The surface covered by the binder ran along a β-strand of the target, an SGNH hydrolase-type esterase domain-containing protein from an unclassified Mesorhizobium, and spread over the neighboring helices and loops. The starting design, a 72-residue minibinder, paired its second strand with that target strand, while its first strand and two helices met the surrounding surface. All structures and binding effects described here were predicted by computation, and none was measured at the bench.

Target sequence: MIARARLNGIKVLLGTLPPFSGAFEGQPLRTFYSPTKERDREAVNAWIRTSGEADAVVDFERALADPANPSRLLAAFDCGDGLHPSDGGYAEMARLFEEAFESLLRGQ

Starting binder sequence: MDELAEYILRKIRENSSSDLGVLAISVVVDGIPILTIIPFADEESMRRLKDTLKRVMSKGFIFREKILRANQ

A model of the two together, with the target as the first chain:
């Protein structure tokens, strides 16, 4: 809760979990992905965005998602397996995190 | 600080019934404590993300790092 963080003087930064519905898609034995795991990802991200517990939220999911298929990584941010970000994907995550981190340090 | 971190980690885990994990890193920069908590879906992603975030945090003093994994 925001009031608890203020009482302790701690700034709280939460990040969302990037899309992975494309993980290993089309491979003969696809074992990573399940509807349950996708539901868990969505629930965790929803809580992160709405909980009121964070002074900042870094929305990695939105940043790396394919706008036409938001449960999937955008191709440029996908290393090729539908799960792991590309080097460009990690660079984008770093950029977003740094932006939020610096904003917290400035007090806004 | 430990109490707040554990509360937030527990809330994230309560929203997950599967293999998701949580990375938590505590840093102090200019006297300001910042707690960062990020879920992860696999060990490779967690390690790459951890390294990436710690480079951004390098101007501060990282004093705690926790990794929580779903059991079973």
């Amino acid at each position: 809760m925001i009031a608890r963080a203020r009482l302790n003087g701690i700034k709280v930064l939460l990040g969302t979990l990037p899309p992975f519905s494309g993980a290993f898609e089309g491979q003969p034995l696809r074992t990573f992905y399940s509807p349950t795991k996708e539901r868990d990802r969505e629930a965790v991200n929803a809580w992160i965005r709405t909980s009121g517990e964070a002074d900042a939220v870094v929305d990695f999911e939105r940043a790396l998602a394919d706008p036409a298929n938001p449960s999937r990584l955008l191709a440029a941010f996908d290393c090729g397996d539908g799960l792991h970000p590309s080097d460009g994907g990690y660079a984008e995550m770093a950029r977003l995190f740094e932006e939020a981190f610096e904003s917290l340090l400035r007090g806004q | 600080m430990d109490e707040l971190a554990e509360y937030i980690l527990r809330k994230i885990r309560e929203n997950s019934s599967s293999d998701l994990g949580v990375l938590a890193i505590s840093v102090v920069v200019d006297g300001i404590p910042i707690l960062t908590i990020i879920p992860f879906a696999d060990e490779e992603s967690m390690r790459r993300l951890k390294d990436t975030l710690k480079r951004v945090m390098s101007k501060g003093f990282i004093f705690r790092e926790k990794i929580l994994r779903a059991n079973q």

Each variant was made by editing the incumbent, the best binder up to that point, which was initially the starting design.

Val27Arg with Leu35Glu was computed to be unfavorable, and neither edit was kept. Arg27 still lay against target Phe101, and Glu35 retained the backbone hydrogen bonds to target Lys11 and Leu13 while also touching target Ile10. The cost may have come from placing charges in largely nonpolar surroundings.

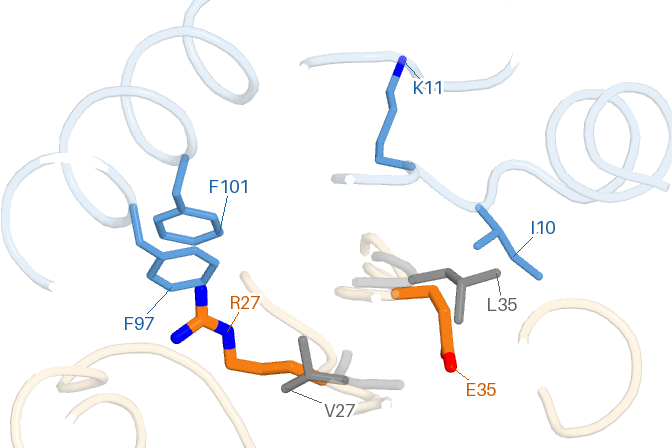
Leu35Glu and Val27Arg near target Ile10, Lys11, Phe97 and Phe101, with old side chains in gray, new ones in orange and target residues in blue. The close-ups each come from a single predicted structure, whose polar contacts are dashed; a bond that most other predictions lack is treated as absent in the text.

Leu4Val and Lys11Tyr, in the first helix, were computed to be strongly unfavorable. Leu4 had rested on target Arg4, Ala5 and Ile10, whereas the shorter valine reached only target Ile2. Tyr11 stayed on target Trp47, as the lysine had. Lost reach at position 4 was a plausible cause, though the edits were not tested separately.

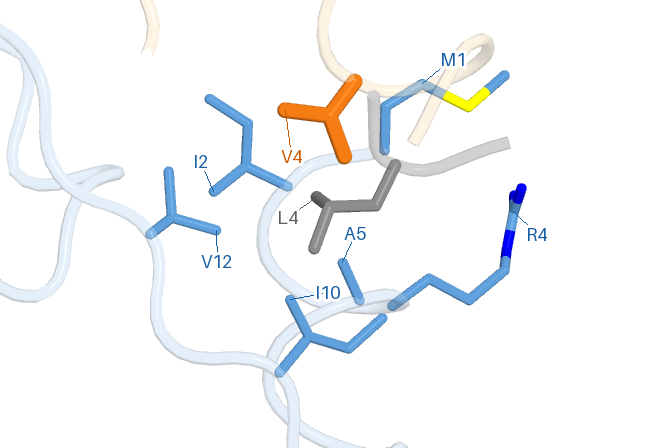
Leu4Val with target Ile2, Arg4, Ala5 and Ile10.

The combination of Asn15Tyr and Leu53Ser was computed to be neutral, so the incumbent stood. Tyr15 kept target Ala43 but gave up target Val44 and Trp47, and Ser53 still touched target Phe97 despite its small size. Both positions appeared to allow some latitude.

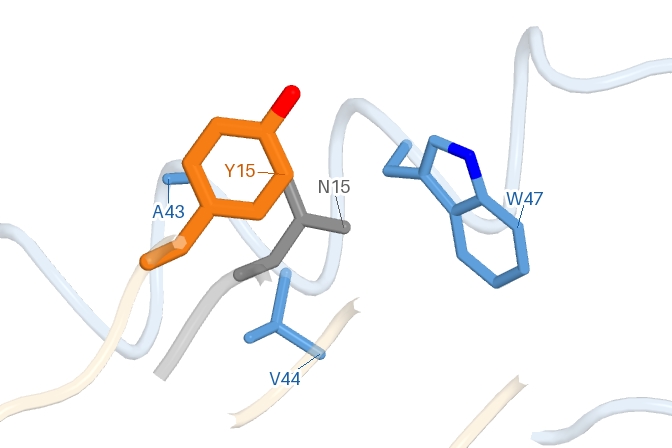
Asn15Tyr beside target Ala43, Val44 and Trp47.

For Asn15Glu, Pro33Leu and Thr52Phe, the computed effect was strongly unfavorable. Glu15 kept the asparagine's partners. Leu33 left target Ile10 and added a backbone bond to target Leu13, while Phe52 spread from target Ala94 onto target Tyr90 and Ala91. The binder shifted as a whole and its Val27 left target Phe101, suggesting that the larger side chains did not fit the original arrangement.

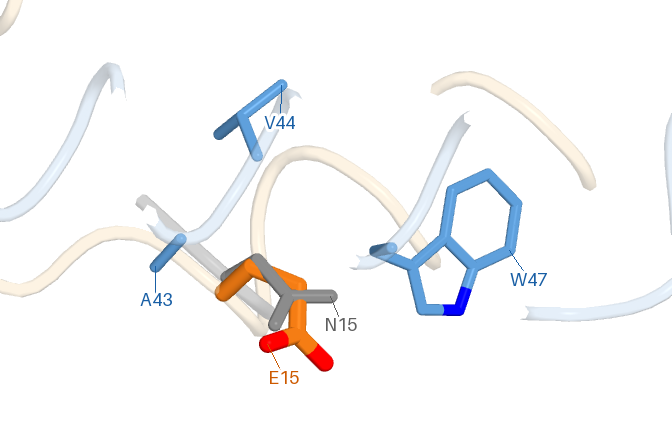
Asn15Glu beside target Ala43, Val44 and Trp47.

Met1Phe with Ile38Val was computed to be unfavorable. Position 1 remained on target Ile10, and position 38 on target Gly15 and Phe60. The smaller valine may have filled its space less well, but the unchanged partners offered no clear explanation.

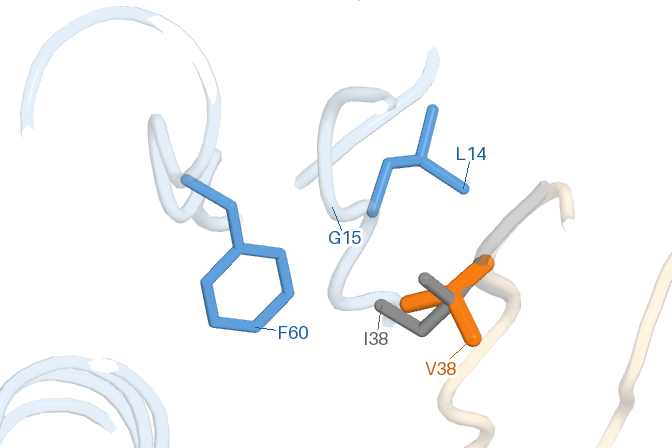
Ile38Val with target Leu14, Gly15 and Phe60.

Pairing Met1Phe with Val29Lys was computed to be strongly unfavorable. This time Phe1 had no stable contact with the target. Val29 had sat against target Phe101 and Leu105, and the lysine kept only the latter, probably because a long, charged side chain suited that hydrophobic patch poorly.

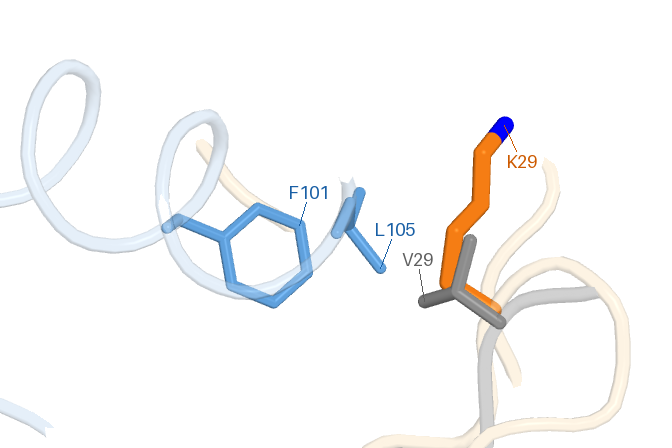
Val29Lys near target Phe101 and Leu105.

A variant carrying Pro39Trp, Asp42Lys and Glu44Asp was computed to be highly unfavorable. It could not be placed reliably on the target, so its contacts were unknown. In the incumbent, Pro39 nestled among target Leu17, Val44 and Ile48, while binder Asp42 and Glu44 hydrogen-bonded to target His84. Crowding by tryptophan or disruption of those polar contacts could have been responsible.

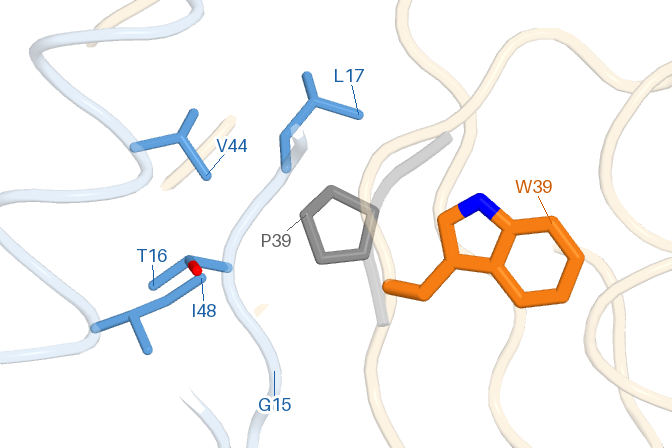
Pro39Trp, laid onto the incumbent's pose, with target Leu17, Val44 and Ile48.

Val29Arg and Ile37Phe were computed to be unfavorable together. Phe37 preserved the backbone pairing with target Leu13 and Gly15 and the contact with target Leu14, and also reached target Val12. Arg29, like the earlier lysine, held target Leu105 but lost target Phe101, again suggesting a preference for a nonpolar residue there.

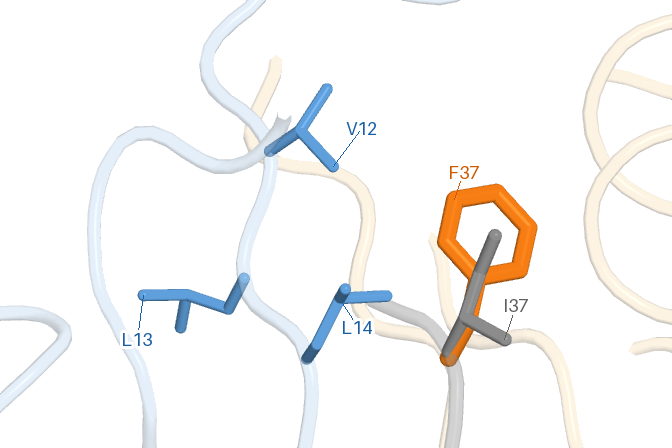
Ile37Phe alongside target Val12, Leu13 and Leu14.

The computed outcome of Leu4Pro, Pro39Lys and Val56Ile was strongly unfavorable. Pro4 retained only target Ala5, and Lys39 left target Val44 and Ile48 to lie along target Leu17, Pro18 and Phe20. Ile56 exchanged target Phe97 for target Ala94. Each edit thus surrendered hydrophobic contact of the incumbent's, and proline may also have disturbed the first helix.

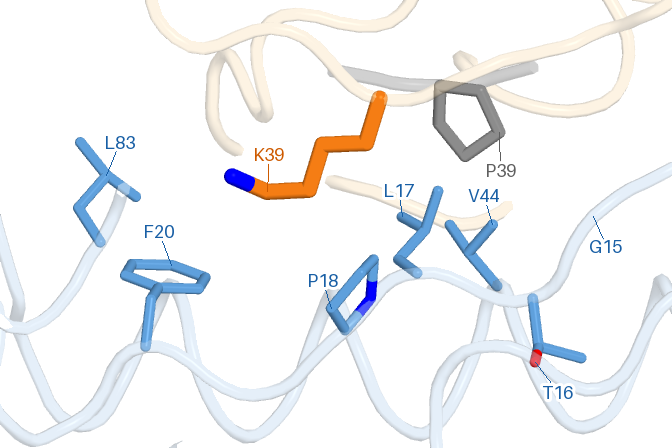
Pro39Lys with target Leu17, Pro18, Phe20 and Val44.

Tyr7Met, Leu35Ile and Lys59Leu were jointly computed to be unfavorable. Met7 touched target Ile2 in place of the tyrosine's hydrogen bond to target Glu53. Ile35 kept the strand pairing and added contact with target Ile10 and Val12, while position 59 went from marginal contact to none that persisted. These changes did not single out a cause.

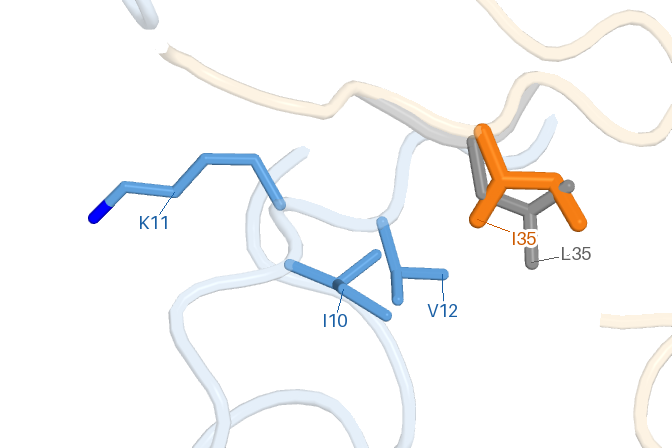
Leu35Ile alongside target Ile10, Lys11 and Val12.

Introducing Asp19Gln, Ile32Val and Pro33Leu was computed to be strongly unfavorable. The uncharged Gln19 lost the salt bridge to target Lys37, and Val32 withdrew from target Leu105. Leu33 kept the proline's contacts with target Ile10 and Lys11. Both variants containing Pro33Leu fared very poorly, so the rigid proline may have helped to shape the strand, although other edits accompanied it each time.

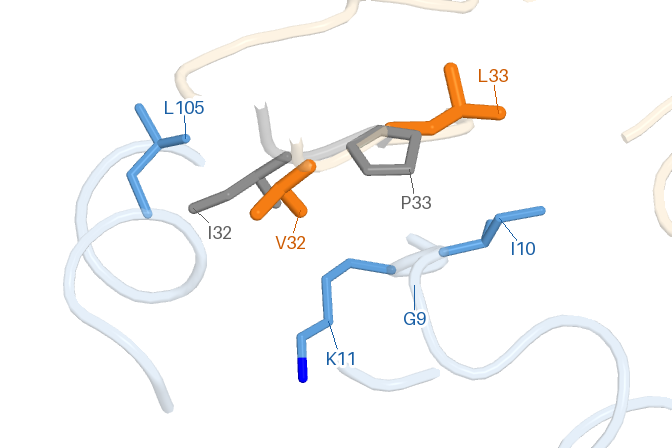
Pro33Leu and Ile32Val near target Gly9, Ile10, Lys11 and Leu105.

Met1Trp with Met57Trp was computed to be highly unfavorable. Trp1 lost target Ile10 without finding another lasting partner. Trp57 remained on target Phe97 and Phe101, but binder Val27 came off target Phe101 and binder Val29 came off target Leu105, as though the bulky indole had displaced the first strand.

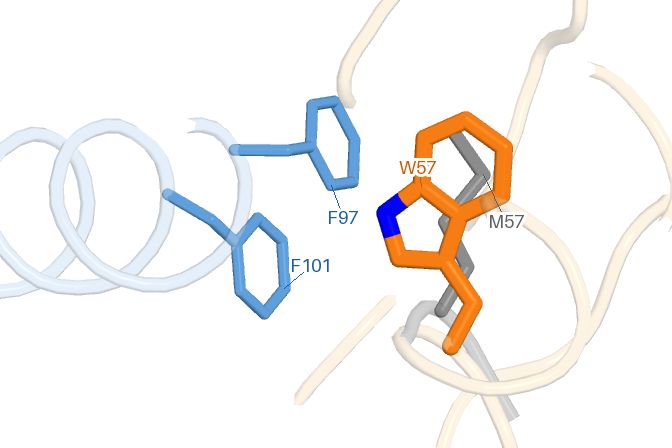
Met57Trp beside target Phe97 and Phe101.

For Ile34Asp and Leu53Met, the prediction was strongly unfavorable, and no dependable bound structure emerged. Ile34 had been surrounded by target Lys11, Phe101, Leu104 and Leu105, and binder Leu53 had touched target Phe97. Burying a carboxylate at position 34 seemed the likelier problem, since methionine resembles leucine and position 53 had earlier accommodated serine.

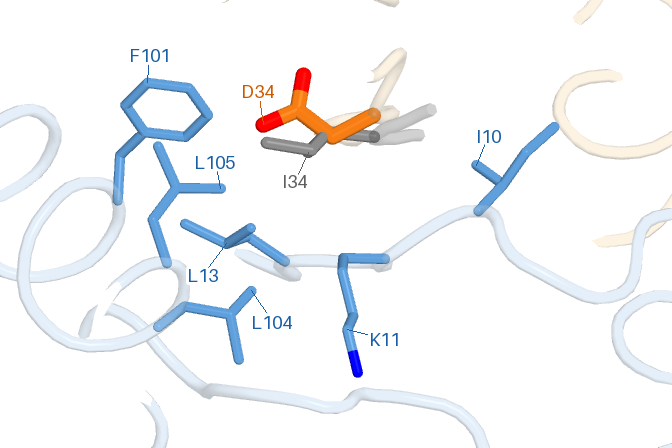
Ile34Asp with target Lys11, Phe101, Leu104 and Leu105.

Glu44Lys, Leu49Lys and Val56Pro were computed to make little difference and were not retained. Lys44 still touched target His84, though without the hydrogen bond, and Pro56 kept the valine's contacts with target Phe97 and Glu98. Lys49 lay against target Met93, which the leucine had only grazed. The hydrogen bond from position 44 therefore seemed dispensable, unless another edit compensated.

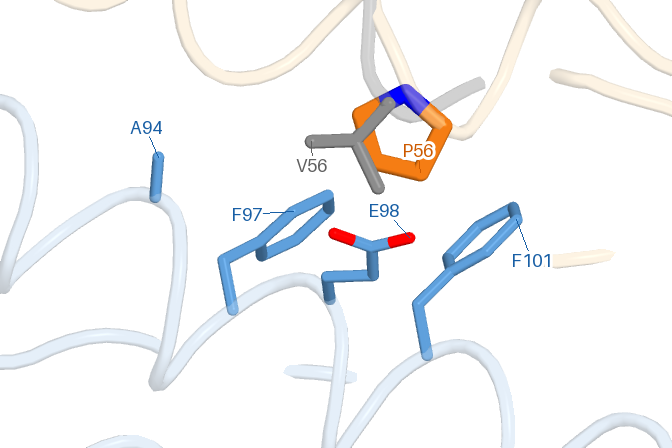
Val56Pro near target Ala94, Phe97, Glu98 and Phe101.

The set Glu44Asp, Leu49Pro and Leu53Thr was computed to be strongly unfavorable. The shorter Asp44 scarcely reached target His84, Pro49 only brushed target Tyr90, and Thr53 lost target Phe97. Binder Val27 and Val29 also left target Phe101. A proline within the second helix may have distorted it and loosened the neighboring packing.

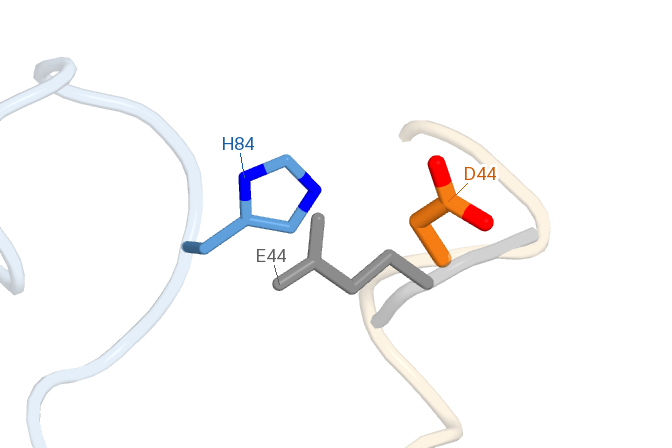
Glu44Asp beside target His84.

Tyr7Glu with Arg48Met was computed to be favorable, and this variant became the incumbent. Glu7 lost the hydrogen bond to target Glu53 and had no regular partner, while Met48 stayed on target Tyr90 without the arginine's salt bridge to target Asp87. Methionine may have suited the aromatic ring better, but the contacts, which mostly showed losses, did not explain the gain.

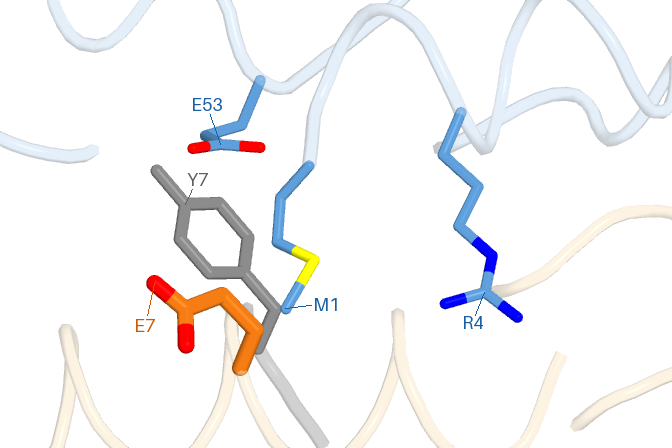
Tyr7Glu with target Met1, Arg4 and Glu53.

On that background, Asn15Gln, Leu49Phe and Met57Leu were computed to be favorable and were carried forward. Asn15 had been only marginally engaged in the incumbent, whereas the longer Gln15 reached target Ala43, Val44 and Trp47. Phe49 settled among target Phe60, Tyr90, Met93 and Ala94, a site the leucine had merely skimmed. Leu57 kept target Phe97 but not target Phe101. Better filling of a hydrophobic hollow by Phe49 was a plausible explanation, although no variant isolated it.

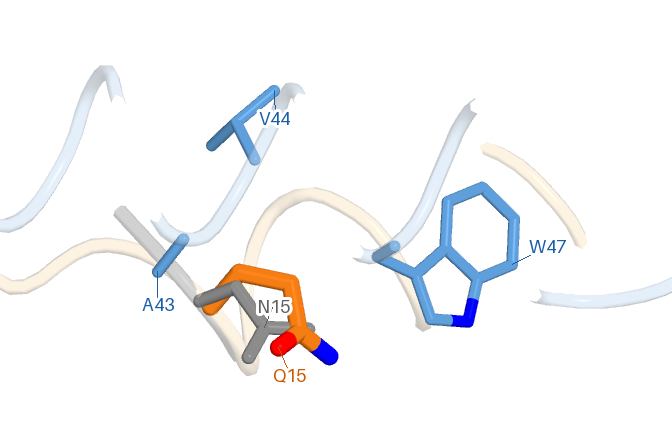
Asn15Gln beside target Ala43, Val44 and Trp47.

This last variant was the best overall. It differed from the start by Tyr7Glu, Asn15Gln, Arg48Met, Leu49Phe and Met57Leu, and was predicted to bind more favorably, with a confidently modelled interface.

Final binder sequence: MDELAEEILRKIREQSSSDLGVLAISVVVDGIPILTIIPFADEESMRMFKDTLKRVLSKGFIFREKILRANQ

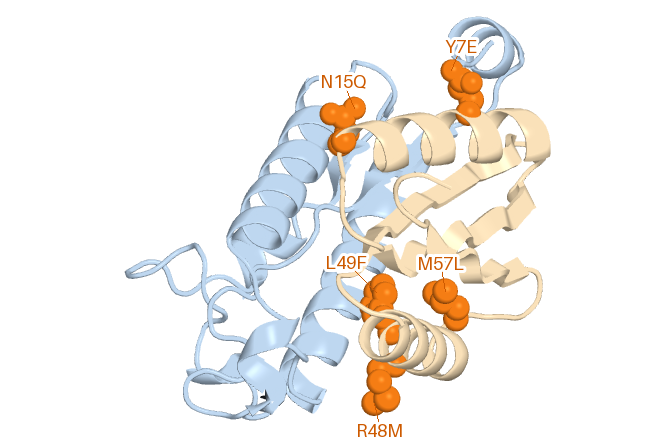
The final complex, with the target in pale blue, the binder in pale orange and the side chains that differ from the start as orange spheres.

Taken together, the predictions favored a binder whose positions 33, 35 and 37 paired through the backbone with target Lys11, Leu13 and Gly15, with nonpolar side chains around them. Binder Val27, Val29 and Ile34 covered the patch at target Phe101 and Leu105, binder Leu4 reached target Ala5 and Ile10, and the compact binder Pro39 fitted against target Val44 and Ile48. The favored design also placed methionine at 48 and an aromatic ring at 49 against target Tyr90, leucine at 57 on target Phe97, and glutamine at 15 on target Trp47. Its polar contacts included binder serines 16 to 18 with target Asp40 and binder Asp42 with target His84, whereas the starting salt bridges to target Lys37 and Asp87 appeared expendable.

The predictions disfavored variants with charges at binder positions 27, 29, 34, 35 or 39, tryptophan at 39 or 57, an aromatic residue at 1, a smaller residue at 4, leucine at 33, or proline at 49. Because every variant combined edits, these preferences remained inferences, best supported where they recurred, as at positions 4, 29, 33 and 39.